# Nanobody design against a core-binding domain

The target was a core-binding (CB) domain-containing protein, possibly just one domain of it.

Target sequence: MGIRKRKLTESMKLIVACYSRDQWQQLLATADDSKDLESTWEEWRENVDMWIATLKSAGADITEVSIDVDDFIEYCRIHNLPNNAETRSEYVTRIIRESA

Starting nanobody, numbered sequentially along the chain: QVKLEESGGGLVQAGGSLRLSCAASGSTSTLVTMGWFRQAPGKEREFVADIRLSDGITYYADSVKGRFTIYRDNYKNTVYLQMNSLKPEDTAVYYCNAASKLFEVIYWGQGTQVTVSS

A model of the two together, with the target as the first chain:
Amino acid sequence: MGIRKRKLTESMKLIVACYSRDQWQQLLATADDSKDLESTWEEWRENVDMWIATLKSAGADITEVSIDVDDFIEYCRIHNLPNNAETRSEYVTRIIRESA
Amino acid sequence: QVKLEESGGGLVQAGGSLRLSCAASGSTSTLVTMGWFRQAPGKEREFVADIRLSDGITYYADSVKGRFTIYRDNYKNTVYLQMNSLKPEDTAVYYCNAASKLFEVIYWGQGTQVTVSS
Repeated sequence: MGIRKRKLTESMKLIVACYSRDQWQQLLATADDSKDLESTWEEWRENVDMWIATLKSAGADITEVSIDVDDFIEYCRIHNLPNNAETRSEYVTRIIRESA
Repeated sequence: QVKLEESGGGLVQAGGSLRLSCAASGSTSTLVTMGWFRQAPGKEREFVADIRLSDGITYYADSVKGRFTIYRDNYKNTVYLQMNSLKPEDTAVYYCNAASKLFEVIYWGQGTQVTVSS
């Protein structure tokens, strides 16, 4: 009944959205929920890196997807959606749909 | 963390129907969408359908429109894929996925085999 690393014949595959410094600054300037976001890119990068490390230690295979905030803002405008975390998550699923 | 568990796959004759289920457990309050991709042998994984959990809006690949229906259980973080008028080309491993608003991560299940014989 011990907790052990499993053989990774079928690893957990996860996709994580990632932002460059310039993209993070643009997100902070435009998001409806900016007060709930990390105020600097460095803080966000450190938080997401810690979270990724936790997932990797549990056996996850992580793929990072770069986010273009201009494209995301246009997505919000076209679909009349709020610029918030729910919409960002849905936008990432749209990227996955189109890249498949 | 979130775990996804698929069920309902199997062998069915062409023209038949199957219903797939995907149950999410763990930190499910952060989930935004759930959906399905499939992968046939020797082919790339392709989108099938997904649903936005907050309002139930659905999206379908053109190849399955009119034959497949995705829907959700209101209180259980479970989604279903009703597959009707099945064709041999629908044969694939079907993978559930779920998108979380926490760092916009996407989780994947282990897959369930669907085999459609003529």

All structures and effects on binding described here came from computational prediction, and none was measured.

## 1. Glu104Tyr

Glu104Tyr, in the binder's CDR3, ranked worse than the starting design. Glu104 had formed a salt bridge with target Arg88 and lain against Ala17, Ser89 and Val92. The tyrosine candidate could not be placed reliably on the target, probably because a bulky, neutral ring could not replace the charge pairing. Glutamate was kept.

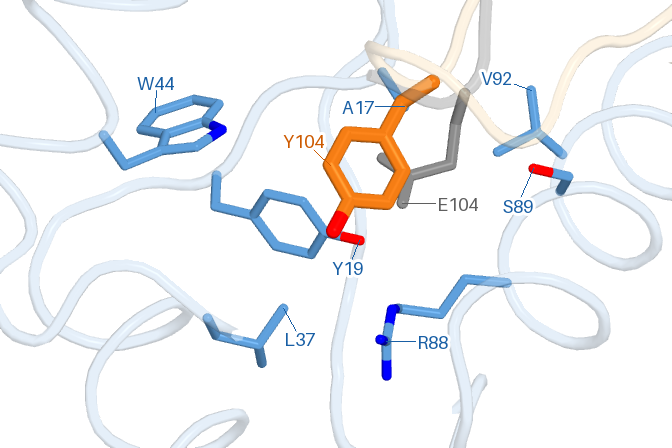
Glu104Tyr near target Tyr19, Arg88, Ser89 and Val92, with the old side chain gray, the new one orange and target residues blue. Here and below, any dashes link polar atoms that lie close in one sampled model; only those that persist from model to model count as bonds in the text.

## 2. Val105Ala

Val105Ala, also in CDR3, was predicted to be beneficial and gave the best design so far. Valine had touched target Leu14, Val16 and Trp51, whereas alanine reached only Trp51. Meanwhile, the binder's framework residue Trp108 gained a backbone-to-backbone hydrogen bond with target Lys13. The smaller side chain may have let this stretch of the binder settle closer to the target's strand.

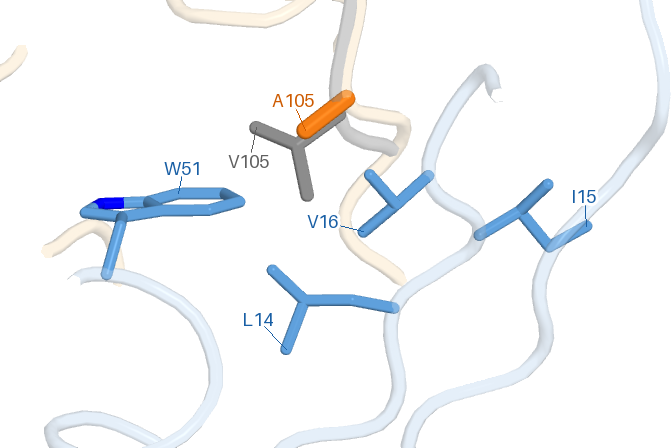
Val105Ala beside target Leu14, Ile15, Val16 and Trp51.

## 3. Glu104Asp

Glu104Asp ranked far worse than the best design so far and was discarded. In that design, Glu104 hydrogen-bonded to target Tyr19 as well as pairing with Arg88. Aspartate keeps the charge but is one methylene shorter, and its candidate had no dependable binding arrangement. Together with the tyrosine result, this suggested that the site needed both negative charge and reach.

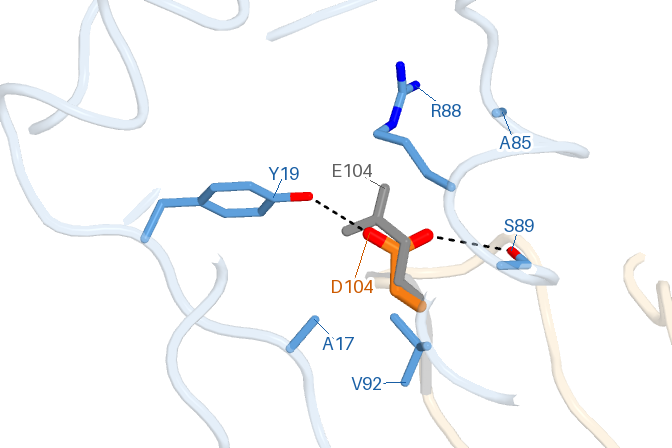
Glu104Asp with target Tyr19, Arg88, Ser89 and Val92.

## 4. Phe103Leu

With Phe103Leu in CDR3, predicted affinity was much lower. Phe103 had rested against Trp44, Asn47, Val48 and Trp51 on a target helix, and with leucine the binder's position became uncertain. Leucine is hydrophobic too, but it lacks the broad, flat face that probably suited this tryptophan-rich patch. Phenylalanine stayed.

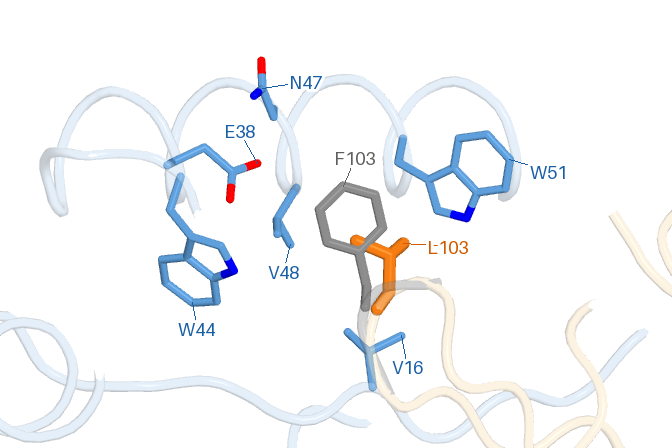
Phe103Leu among target Trp44, Asn47, Val48 and Trp51.

## 5. Glu104Asp + Ala105Ile

The Glu104Asp + Ala105Ile candidate was predicted to bind far more weakly, and neither substitution was kept. It shortened the side chain that reached target Tyr19 and Arg88 while enlarging the one beside target Trp51, and no reliable complex emerged. Aspartate had already been highly unfavorable alone, so the isoleucine's own effect could not be judged.

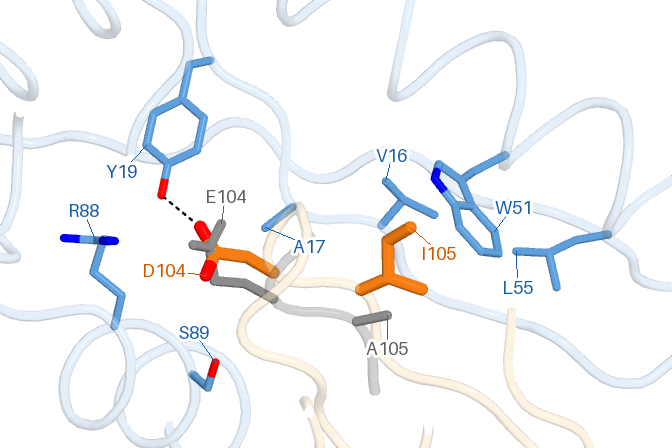
Glu104Asp + Ala105Ile near target Val16, Tyr19, Trp51 and Arg88.

## 6. Phe103Val

Phe103Val was predicted to be strongly deleterious and was dropped. As with leucine, the binder had no well-defined position. Valine is shorter still and presumably could not span the target surface from Trp44 to Trp51. The two substitutions suggested that hydrophobicity alone was insufficient here, although they did not separate the value of size from that of aromaticity.

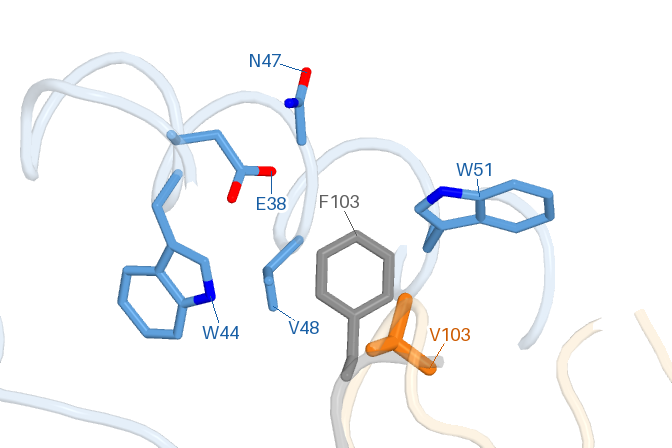
Phe103Val facing target Trp44, Asn47, Val48 and Trp51.

## 7. Ile106Ser

Ile106Ser, in CDR3, was predicted to be neutral, so isoleucine remained. Serine gave up the side-chain contacts with target Val92, Thr93 and Ile96 but preserved the backbone hydrogen bond with Ile15.

Elsewhere, binder Lys3 met target Met12 and binder Phe37 met target Thr93, while the salt bridge from binder Asp50 to target Arg97 disappeared. The surviving backbone bond and the new contacts may have offset the losses.

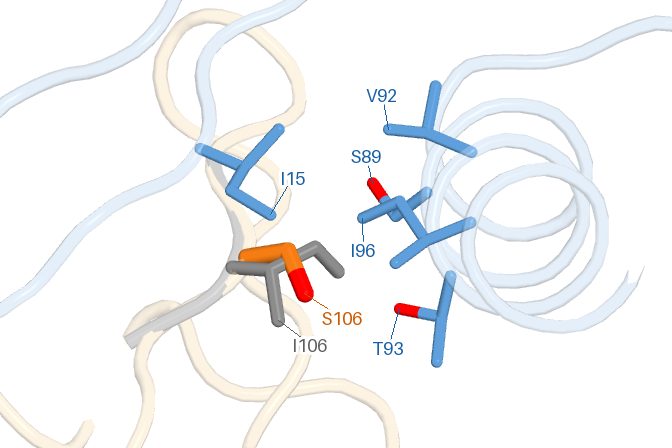
Ile106Ser beside target Ile15, Val92, Thr93 and Ile96.

## 8. Ile106Asp

Ile106Asp ranked worse and was not adopted. Aspartate retained the backbone bond with target Ile15, touched Ile15, Thr93 and Ile96, and even added a hydrogen bond to Thr93, though it lost Val92. Since neutral serine had been tolerated, charge was the likelier problem. Stripping water from a carboxylate between isoleucines can cost more than a hydrogen bond repays.

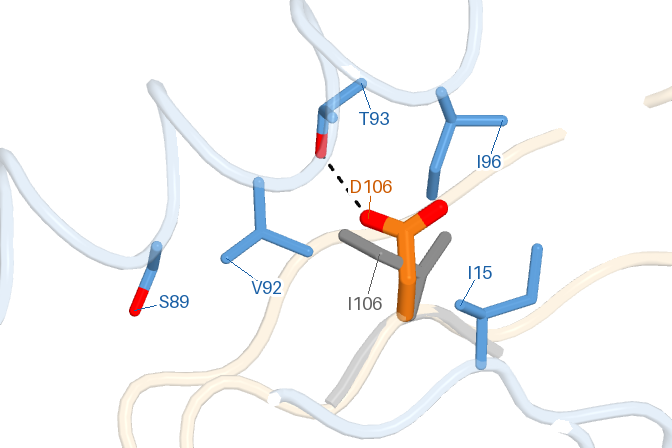
Ile106Asp with target Ile15, Thr93 and Ile96.

## 9. Thr33Phe

Predicted affinity fell sharply with Thr33Phe, in CDR1, and threonine was retained. It had only grazed target Glu90 and Thr93, yet the phenylalanine candidate could not be positioned with confidence. A light contact need not mean spare room: the large ring may have crowded the target helix or disturbed the binder's own loops.

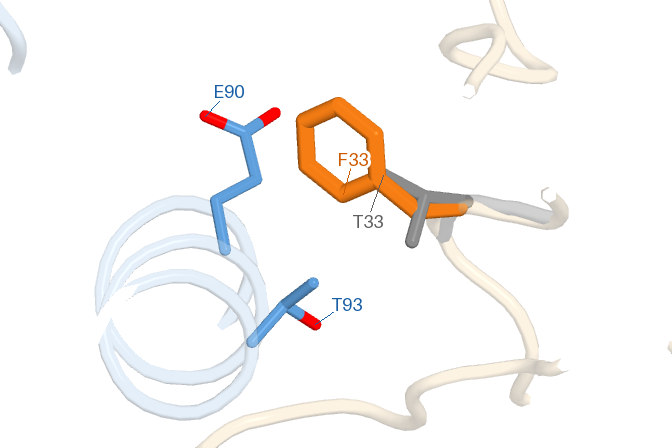
Thr33Phe near target Glu90 and Thr93, with the variant overlaid on the earlier design's pose.

## 10. Leu102Gly

Leu102Gly, in CDR3, ranked about the same as the best design so far and was not carried forward. Leucine had leaned on target Trp51, while glycine made no lasting contact with the target. That contact was apparently dispensable, perhaps because binder Phe103 and Ala105 also covered Trp51.

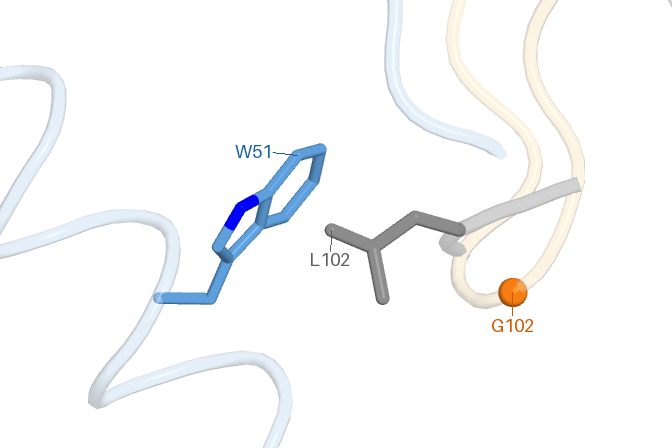
Leu102Gly next to target Trp51.

## 11. Ile57Ser + Ala99Ser

Ile57Ser + Ala99Ser was predicted to bind more tightly, and both substitutions entered the best design so far. Position 57, in CDR2, had no persistent target contact before or after. In CDR3, Ala99 had only brushed target Ser89 and Thr93, whereas Ser99 hydrogen-bonded to Ser89.

Adding a hydroxyl beside a polar partner, with little extra bulk, offered a plausible explanation. Neither substitution was tried alone, however, so the gain could be credited only to the pair.

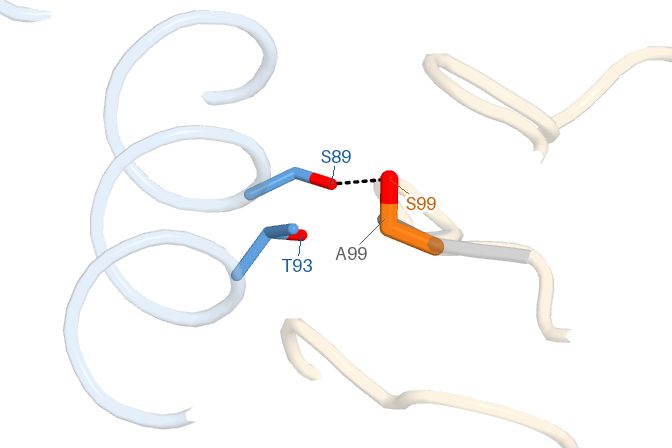
Ala99Ser beside target Ser89 and Thr93.

## 12. Tyr59Arg

Tyr59Arg, in CDR2, ranked far worse and was rejected. Tyrosine had lain against target Arg97, but the candidate adopted a different binding orientation, with Arg59 touching target Ser11. An aromatic ring can sit favorably against an arginine, whereas a second positive charge may have been repelled. Because the whole binder moved, that local explanation remained tentative.

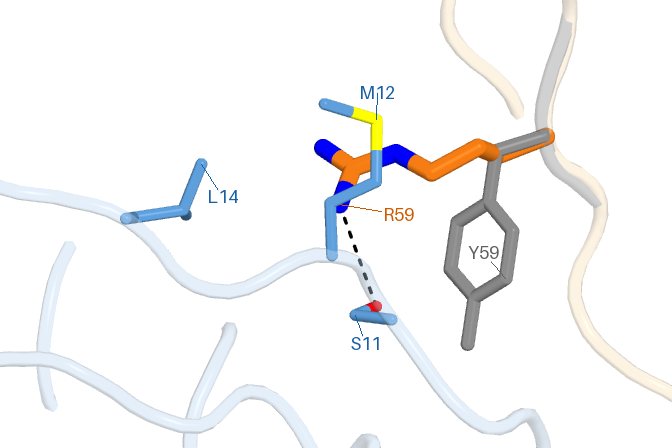
Tyr59Arg near target Ser11, Met12 and Leu14, with the old binder overlaid on the new pose.

## 13. Ile106Tyr

Predicted affinity was higher with Ile106Tyr, which became part of the best design so far. Tyrosine preserved the backbone bond with target Ile15 and the contacts with Thr93 and Ile96, and traded Val92 for packing against Ile15. In the framework, binder Arg45 gained a hydrogen bond to the backbone of target Ile96 and binder Trp108 reached target Leu14, while binder Phe37 lost touch with target Arg97.

Aspartate had touched the same target residues and ranked worse, so the character of the side chain seemed to matter. A broad, uncharged ring probably covered this largely nonpolar surface better, and the framework adjustments may also have helped.

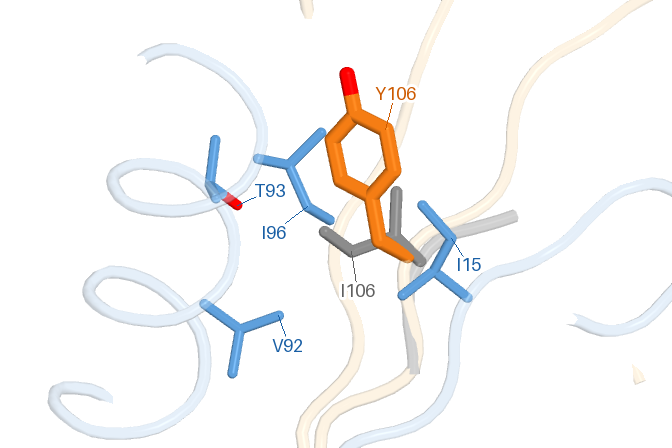
Ile106Tyr among target Ile15, Val92, Thr93 and Ile96.

## 14. Tyr107Glu

Tyr107Glu, in CDR3, was predicted to be highly deleterious, so tyrosine stayed. Its ring had rested on target Met12 and Leu14, and with glutamate no trustworthy arrangement was found. A flexible, charged side chain was probably a poor partner for these hydrophobic residues.

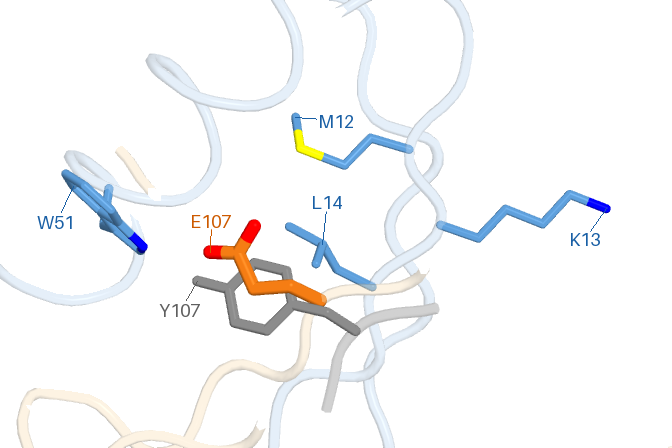
Tyr107Glu near target Met12, Lys13, Leu14 and Trp51.

## 15. Tyr107Trp

The Tyr107Trp candidate also ranked far worse and was set aside. Tryptophan preserved aromatic character, yet the binder could no longer be placed reliably. The larger indole may not have fitted where tyrosine met target Met12 and Leu14, which suggested that shape mattered as well as hydrophobicity.

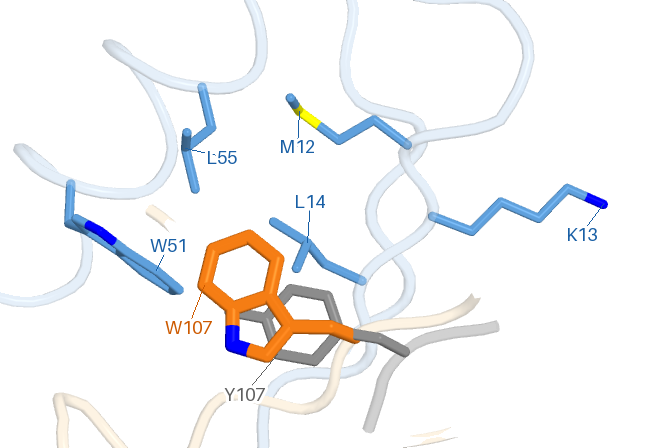
Tyr107Trp with target Met12, Leu14, Trp51 and Leu55.

## 16. Lys101Tyr + Tyr107Asn

Lys101Tyr + Tyr107Asn, both in CDR3, gave much lower predicted affinity, and neither was retained. Lys101 had touched target Ala85 and Glu86, and Tyr107 had covered target Met12 and Leu14. The candidate had no well-defined complex. Losing the ring at 107 could have been enough, given the other results there, but removing a positive charge near Glu86 might also have contributed.

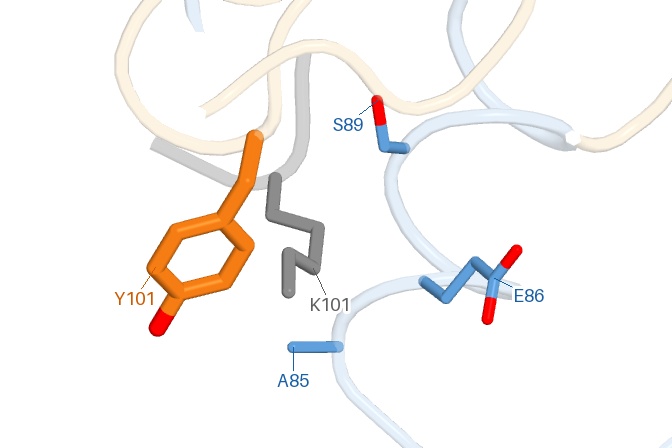
Lys101Tyr beside target Ala85, Glu86 and Ser89.

## 17. Ala105Leu

Ala105Leu was predicted to bind far more weakly, leaving alanine in place. Alanine had touched target Trp51, while leucine left the binder's position unresolved. Alanine had now outranked both valine and leucine, consistent with a tight space between Trp51 and the target's strand. Even in hydrophobic surroundings, extra bulk may have obstructed the neighboring backbone hydrogen bonds.

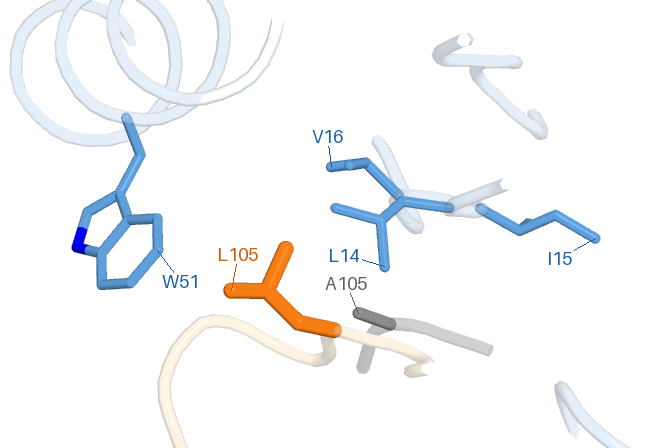
Ala105Leu near target Leu14, Ile15, Val16 and Trp51.

## 18. Ser100Gly

Ser100Gly, in CDR3, ranked far worse and was discarded, with no reliable placement of the binder. Ser100 had hydrogen-bonded to target Ser89 through a backbone interaction that glycine could in principle preserve, so the contacts did not explain the result. Glycine's flexibility may have loosened the loop that presented Phe103 and Glu104.

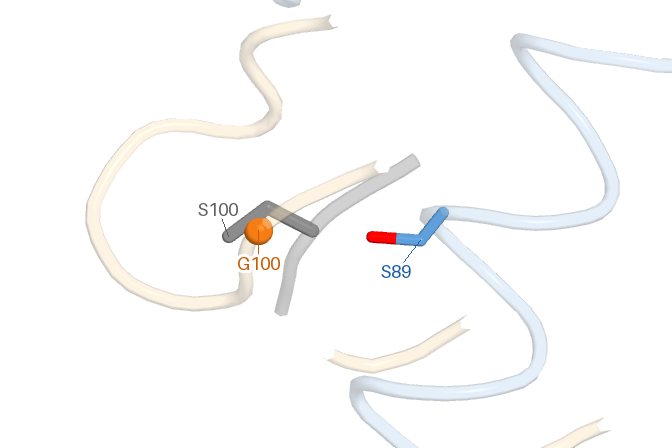
Ser100Gly next to target Ser89.

## 19. Tyr107Val

Tyr107Val was predicted to be strongly deleterious and was not kept. The binder's position was again uncertain, and valine was probably too short to cover target Met12 and Leu14 as the ring had. With charged, larger aromatic and smaller hydrophobic replacements all ranking far worse, this site appeared to favor tyrosine's particular size and shape.

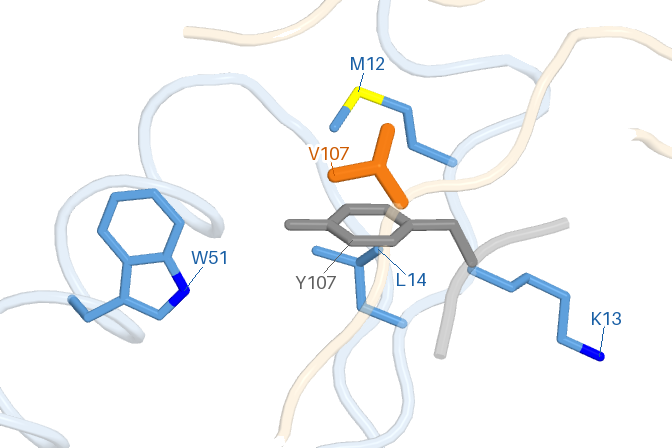
Tyr107Val beside target Met12, Lys13, Leu14 and Trp51.

## What the predictions favored

The best design overall was candidate 13, carrying Ile57Ser + Ala99Ser + Val105Ala + Ile106Tyr. It ranked far better than the starting nanobody, although its modelled interface was only moderately confident.

Final sequence: QVKLEESGGGLVQAGGSLRLSCAASGSTSTLVTMGWFRQAPGKEREFVADIRLSDGSTYYADSVKGRFTIYRDNYKNTVYLQMNSLKPEDTAVYYCNASSKLFEAYYWGQGTQVTVSS

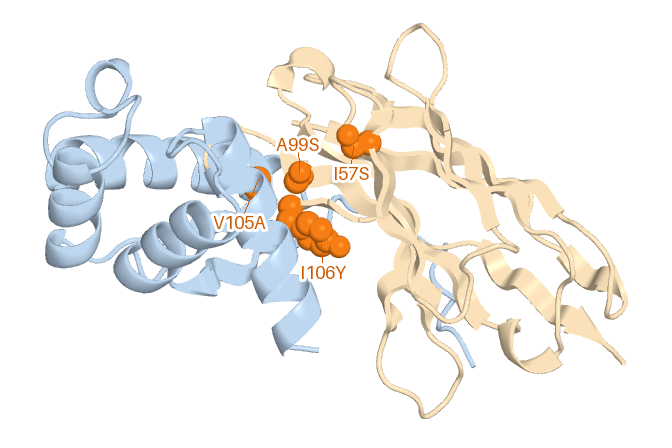
The final complex, with the target pale blue, the binder pale orange and side chains that differ from the start shown as orange spheres.

CDR3 carried most of the modelled interface. The predictions favored a large aromatic at binder position 103 against target Trp44 and Trp51, and glutamate at 104 to reach target Arg88 and Tyr19. They preferred a small alanine at 105, tyrosine at 106 against target Ile15, Thr93 and Ile96, and tyrosine at 107 over target Met12 and Leu14. Backbone hydrogen bonds from binder residues 106 and 108 joined this segment to the target's strand.

Near target Ser89, the predictions supported serine at binder position 100, and at 99 when accompanied by Ser57. Binder Tyr59 was preferred to arginine, while the side chain of Leu102 seemed optional. The salt bridges from binder Asp50 and Arg52 to target Arg97 and Glu90 were present in the final model but were never tested by substitution.

On this evidence, a binder for this target should avoid smaller aliphatic residues at 103, a shorter acid or a neutral ring at 104, bulk at 33 or 105, negative charge at 106, glycine at 100, positive charge at 59, and the tested replacements for Tyr107.